# Engineering an antibody Fv against translation initiation factor 5A

The target is translation initiation factor 5A from Hyperthermus butylicus.

Target sequence: MSVTYATLGELKVGSYIVIDGEPCRIVEMSKAKTGKHGSAKAHVVAVCLFSGNKKTLTAPVDARVEVPIIDKRIGQVIADMGDMVQIMDMETYETFEVEKPKDEDLKSKLQPGVEVEYWVVMGRYMITRVRGAPKS

Starting Fv, with each chain numbered sequentially: VH: QVQLVQSGAEVKKPGASVKVSCKASGYTFTESLLNWVRQAPGQGLEWMGWINPLDGLTNYAQKVQGRVTMTADTSTSTAYMDLRSLRSDDTAVYYCARLFVSSRGSDTDVWGQGTTVTVSS VL: DIVMTQTPLSLSVTPGQPASISCKSSQSLLSRHGNTYLYWYLQKPGQPPQLLIYKVSNRASGVPDRFSGSGSGTDFTLKISRVEAEDVGIYYCMQTLGRQYTFGQGTKVEIK

Every structure and effect on binding described here is a computed prediction, not a measurement.

1. The mutant combining heavy-chain D55L and L57K with light-chain Y37N is a better predicted binder than the starting Fv. In CDR-H2, Leu55 trades the aspartate's hydrogen bond to target Gln76 for packing against Gln76, Gly113, Pro134 and Ser136. Heavy-chain Leu57 only grazes target Met88, Met90 and Tyr93, whereas Lys57 lies against them and Ser136 and hydrogen-bonds to Tyr93. Lysine's long hydrocarbon stem and polar tip plausibly suit this patch. In CDR-L1, Asn37 retains a hydrogen bond to target Glu94 but loses the tyrosine's packing there and its bond to the Thr95 backbone. Elsewhere, light-chain Asn35 gains a bond to target Glu94, and heavy-chain Asn52 loses its bond to Gln76. The three mutations share the credit, and this mutant becomes the parent sequence.

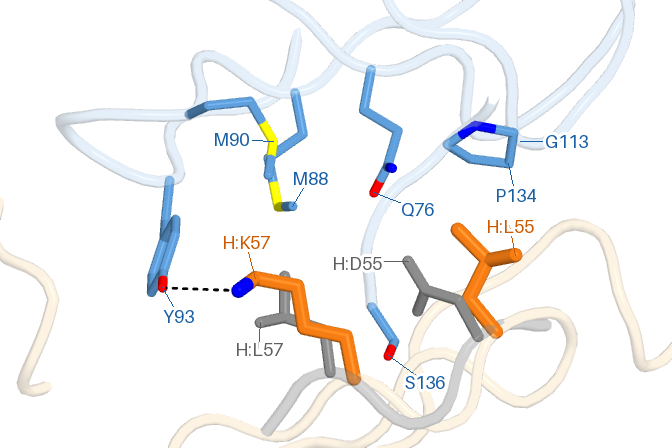
Heavy-chain D55L and L57K near target Gln76, Met88, Met90 and Tyr93, with old side chains gray, new ones orange and target residues blue. Each close-up shows one of several predicted models, with close polar atoms joined by dashes; the description keeps to bonds found in a majority of the models.

2. Heavy-chain R104K with light-chain R32E and N35Y ranks far worse than the parent sequence. In the parent, heavy-chain Arg104 rests against target Met84, light-chain Arg32 forms a salt bridge with target Asp71, and light-chain Asn35 hydrogen-bonds to target Glu94. A glutamate facing Asp71 could be repelled, but the mutant cannot be placed reliably on the target, so the cause is uncertain.

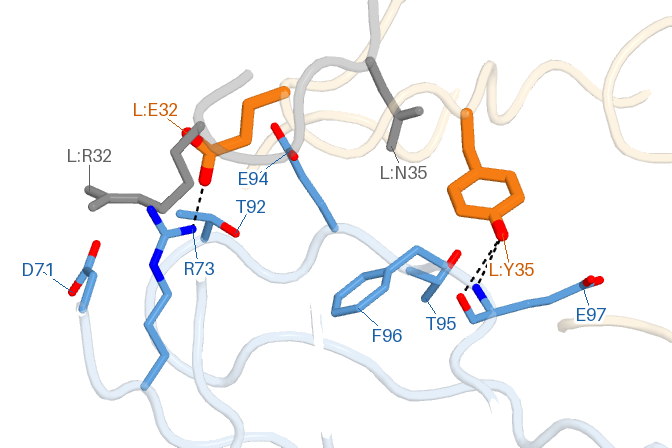
Light-chain R32E and N35Y with target Asp71, Arg73 and Glu94.

3. Heavy-chain T108I is predicted to be harmless, ranking about level with the parent. Neither threonine nor isoleucine at this CDR-H3 position keeps a steady contact with the target. Contacts shift elsewhere, with heavy-chain Phe100 meeting target Met81 and Gln86 and light-chain Asn35 losing its bond to Glu94, but the mutation brings no net gain and is not kept.

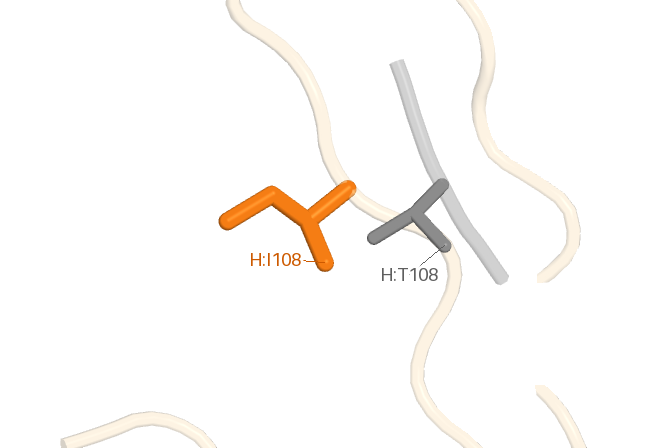
Heavy-chain T108I, with no target residue near enough to draw.

4. Heavy-chain V101E with light-chain S31Y and R32Y gives a much poorer predicted binder. In the parent, the backbone of heavy-chain Val101 hydrogen-bonds to target Gln86, while light-chain Ser31 and Arg32 engage target Glu94 and Asp71, respectively. A tyrosine may not fit where the small serine does, although without a trustworthy model of the complex no single mutation can be blamed.

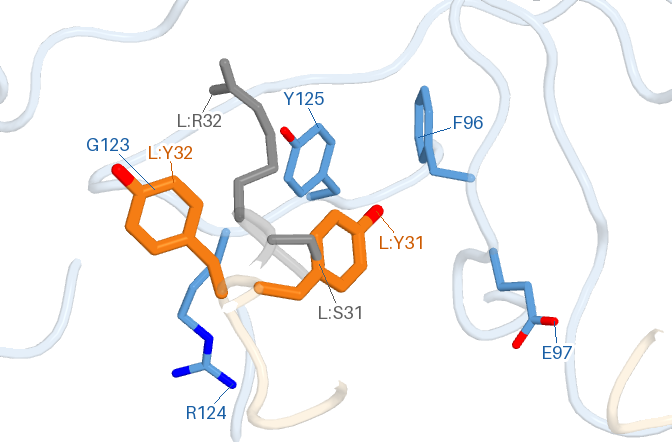
Light-chain S31Y and R32Y near target Phe96, Glu97 and Tyr125, with the parent overlaid on the mutant's pose.

5. With light-chain R32Y alone, predicted affinity is essentially unchanged. Arginine pairs with target Asp71 but also lies against the like-charged Arg73. Tyrosine instead hydrogen-bonds to Asp71 and contacts Asp71, Arg73 and Val120, so added packing and relief of repulsion may offset the lost salt bridge. R32Y by itself therefore does not explain the previous result. The parent sequence stands.

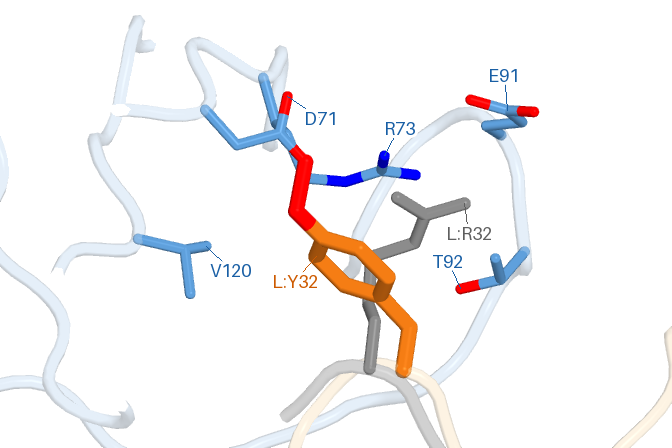
Light-chain R32Y beside target Asp71, Arg73 and Val120.

6. Light-chain H33V is computed to be slightly favorable. This CDR-L1 histidine contacts target Asp89, Glu94, Phe96, Tyr118 and Tyr125, with hydrogen bonds to Glu94 and Tyr118. Valine keeps only the packing against Phe96, Tyr118 and Tyr125. A compact nonpolar group appears to suit this aromatic cluster, perhaps because the histidine's bonds scarcely repay the cost of removing it from water. H33V joins the parent sequence.

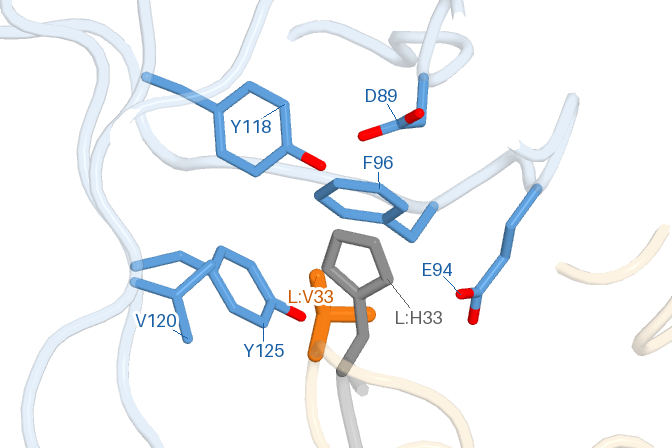
Light-chain H33V among target Glu94, Phe96, Tyr118 and Tyr125.

7. Heavy-chain E31S, L55N and K57L together lower the predicted affinity. In CDR-H1, Ser31 gives up the glutamate's packing against target Ala79 and Pro112. In CDR-H2, Asn55 replaces packing against target Gln76 with a hydrogen bond. Leu57 still touches target Tyr93 but lacks the lysine's hydrogen bond and its contacts with Met88 and Met90. Reduced packing is a likely cause, though this mutant cannot separate the positions.

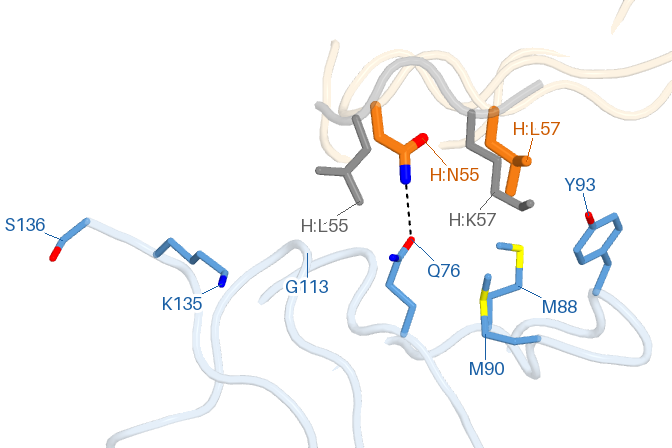
Heavy-chain L55N and K57L with target Gln76, Met88, Met90 and Tyr93.

8. The combination of heavy-chain E31D and V101S with light-chain R99K is predicted to be very harmful. In the parent, heavy-chain Glu31 meets target Ala79 and Pro112, heavy-chain Val101 skims Gln86 and Thr95, and light-chain Arg99 engages Glu91 and Tyr93. Although every charge is preserved, no dependable binding arrangement emerges, leaving no new contacts to explain the loss.

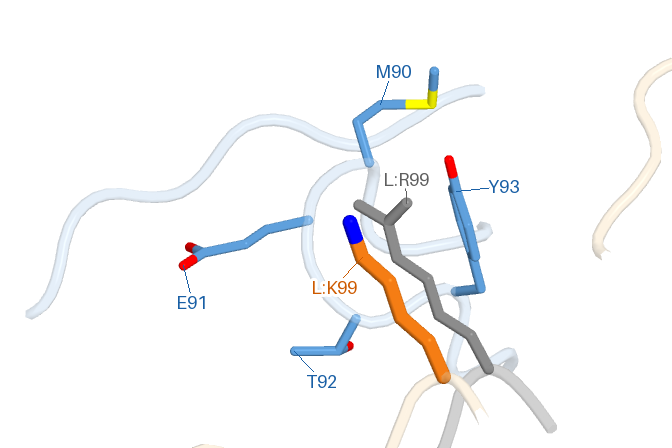
Light-chain R99K beside target Met90, Glu91, Thr92 and Tyr93.

9. Heavy-chain S32F ranks far worse than the parent. This CDR-H1 serine lightly brushes target Ile78, and phenylalanine makes only a glancing contact with Met81. Meanwhile, heavy-chain Glu31 loses target Pro112, and heavy-chain Lys57 loses Met88 and Met90. Despite some new contacts elsewhere, the bulky ring seems to disturb the neighboring fit while adding little itself.

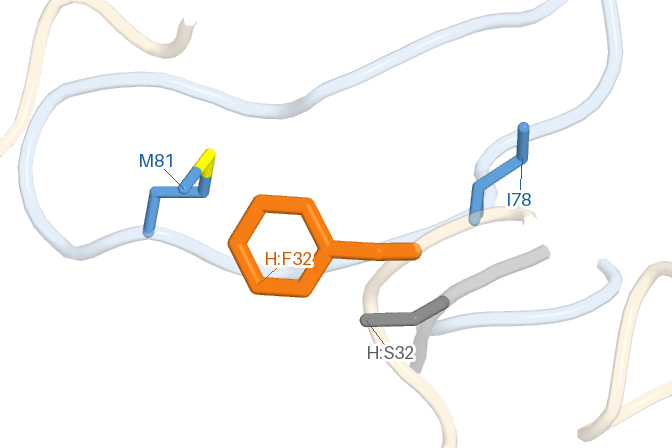
Heavy-chain S32F with target Ile78 and Met81.

10. Heavy-chain E31S on its own is computed to be neutral and is not kept. Packing against target Ala79 and Pro112 fades to marginal contact with Ile78, Ala79 and Gln86, while CDR-H3 gains possibly compensating hydrogen bonds to target Glu97 and the Asp80 backbone. The loss in mutant 7 thus more likely involves heavy-chain position 55 or 57.

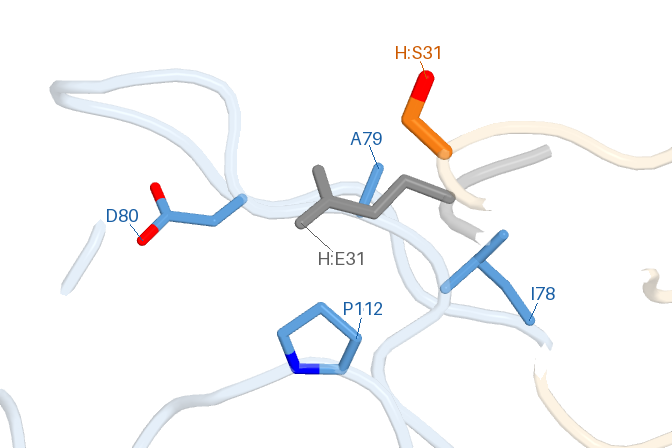
Heavy-chain E31S near target Ile78, Ala79, Asp80 and Pro112.

11. Predicted affinity is much lower with light-chain V33N. Valine sits against target Phe96, Tyr118 and Tyr125, whereas asparagine retains only Tyr125, hydrogen-bonding to its backbone, and the Fv adopts a different pose. A small polar amide probably offers the aromatic cluster less packing surface than either valine or a histidine ring.

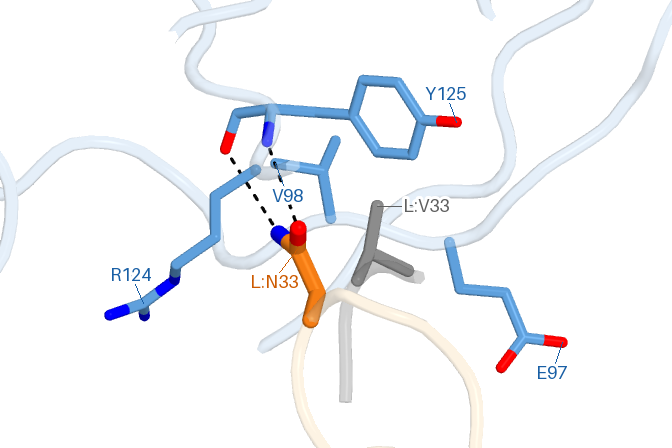
Light-chain V33N near target Glu97, Arg124 and Tyr125, with the parent overlaid on the mutant's pose.

12. Light-chain R99K ranks about the same as the parent, which is retained. In CDR-L3, lysine reproduces the arginine's hydrogen bond to the target Glu91 backbone and its packing against Tyr93. Either long, positively charged side chain appears to serve, so R99K alone does not account for mutant 8.

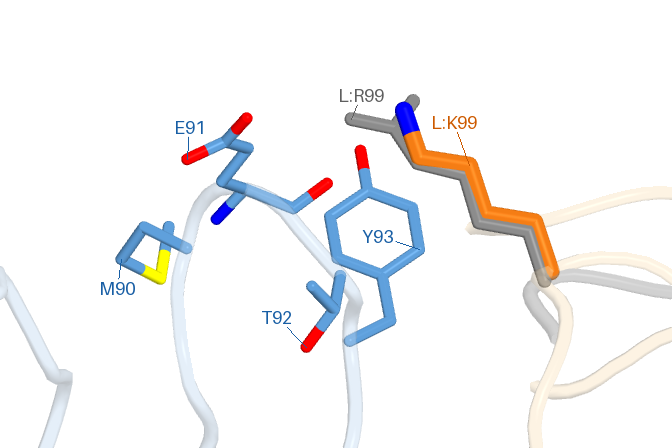
Light-chain R99K with target Glu91 and Tyr93.

13. Heavy-chain K57I is computed to be unfavorable. Lysine runs along target Met88, Met90 and Tyr93 and hydrogen-bonds to the tyrosine, but isoleucine hardly reaches Met90 and Tyr93. Heavy-chain Asn59 also loses contact with Tyr93. Together with mutants 1 and 7, this suggests that the site rewards reach and a polar tip, which neither isoleucine nor leucine supplies.

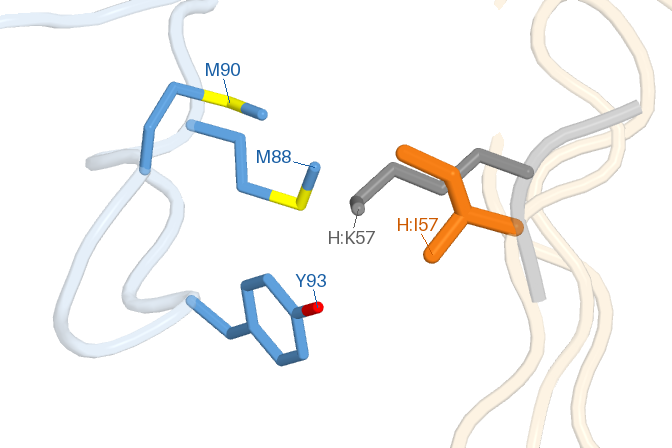
Heavy-chain K57I beside target Met88, Met90 and Tyr93.

14. Light-chain R32G makes a far poorer predicted binder. In the current parent, this arginine lies against target Arg73 despite their like charges, while the glycine mutant yields no reliable complex. Since tyrosine is tolerated here, the loss probably reflects missing side-chain bulk or a more flexible CDR-L1 rather than missing charge.

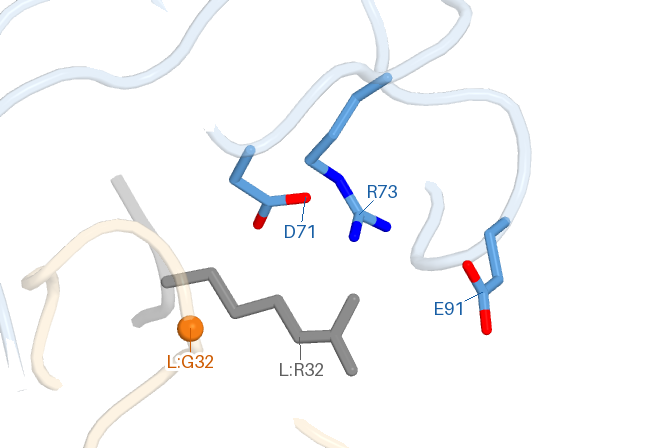
Light-chain R32G with target Asp71, Arg73 and Glu91.

15. Heavy-chain S32W and L54E with light-chain V33I rank worse than the parent. Heavy-chain Trp32 loses the serine's faint contact with target Ile78 and finds no stable partner, while heavy-chain Glu54 touches target Pro112 as leucine does. Light-chain Ile33 keeps target Phe96 and Tyr125 but exchanges Tyr118 for Glu94. As with S32F, heavy-chain Glu31 and Lys57 lose target Pro112 and Met90, respectively, which hints at excess bulk at position 32 without isolating it.

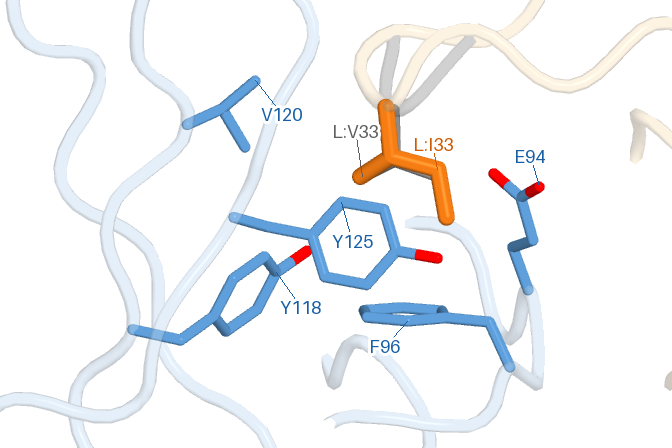
Light-chain V33I among target Glu94, Phe96, Tyr118 and Tyr125.

16. Heavy-chain N52F is predicted to be slightly helpful. Without its original hydrogen bond, this CDR-H2 asparagine makes only faint contact with target Gln76 and Ile78. Phenylalanine settles against Ile78, plausibly covering an underused hydrophobic surface. The heavy-chain Val101 backbone also regains its bond to target Gln86, although Lys57 loses target Met90. N52F is carried forward.

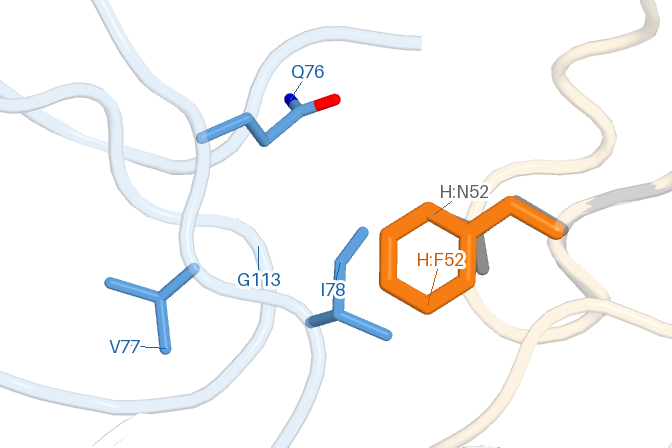
Heavy-chain N52F near target Gln76, Val77, Ile78 and Gly113.

17. Heavy-chain F52H and N59Y with light-chain S31R are computed to be strongly unfavorable. In the parent, heavy-chain Phe52 and Asn59 contact target Ile78 and Tyr93, respectively, and light-chain Ser31 hydrogen-bonds to target Glu94. Histidine is more polar than phenylalanine, and the other mutations add bulk, but the modelled placement is too uncertain to show which matters.

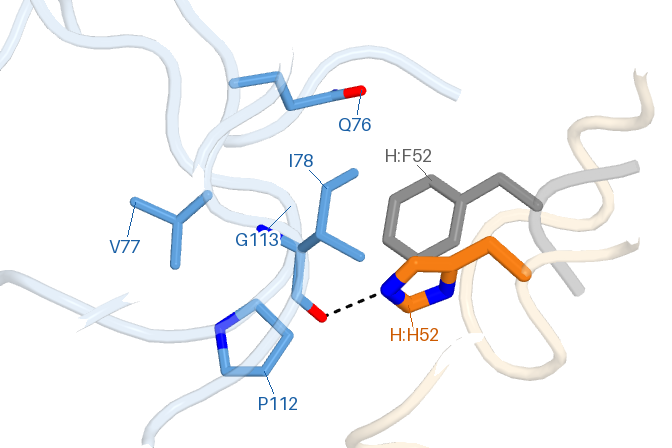
Heavy-chain F52H with target Gln76, Ile78 and Pro112.

The best design overall is mutant 16, carrying heavy-chain N52F, D55L and L57K and light-chain H33V and Y37N. It ranks far better than the starting Fv, and its interface is predicted with confidence.

Final sequence: VH: QVQLVQSGAEVKKPGASVKVSCKASGYTFTESLLNWVRQAPGQGLEWMGWIFPLLGKTNYAQKVQGRVTMTADTSTSTAYMDLRSLRSDDTAVYYCARLFVSSRGSDTDVWGQGTTVTVSS VL: DIVMTQTPLSLSVTPGQPASISCKSSQSLLSRVGNTNLYWYLQKPGQPPQLLIYKVSNRASGVPDRFSGSGSGTDFTLKISRVEAEDVGIYYCMQTLGRQYTFGQGTKVEIK

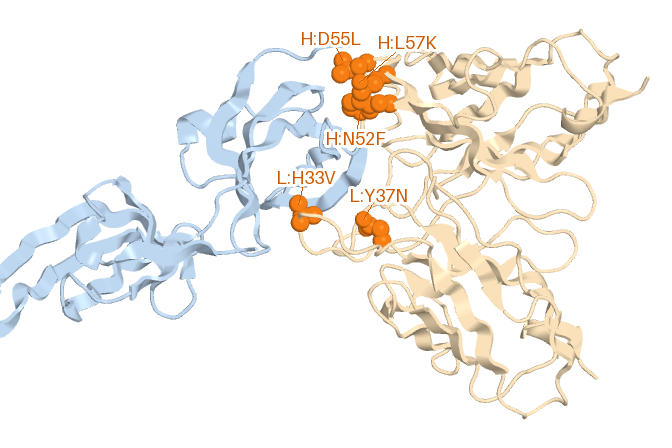
The final complex, with the target pale blue, the Fv pale orange and side chains that differ from the start as orange spheres.

Against this target, the predictions favor broad packing by CDR-H2. Heavy-chain Phe52 covers target Ile78, Leu54 meets Pro112, and Leu55 meets Pro134 and Ser136. Heavy-chain Trp50, Lys57 and Asn59 gather around target Tyr93, with Trp50 and Lys57 also reaching Met88, and position 57 does best with a long side chain that can donate a hydrogen bond. CDR-H3 adds contacts with target Met84, Gln86 and Glu97.

On the light chain, the predictions favor a compact hydrophobic residue at position 33, facing target Phe96 and Tyr125. The small polar residues Ser31, Asn35 and Asn37 hydrogen-bond to target Glu94, though none is tested alone. Light-chain position 32 accepts a large side chain, either arginine or tyrosine, and position 99 accepts arginine or lysine. The changes to avoid are a bulky aromatic at heavy-chain 32, a branched hydrophobic residue at heavy-chain 57, glycine at light-chain 32 and asparagine at light-chain 33. Large residues at light-chain 31 and 35 are also suspect, but that evidence comes only from combined mutations.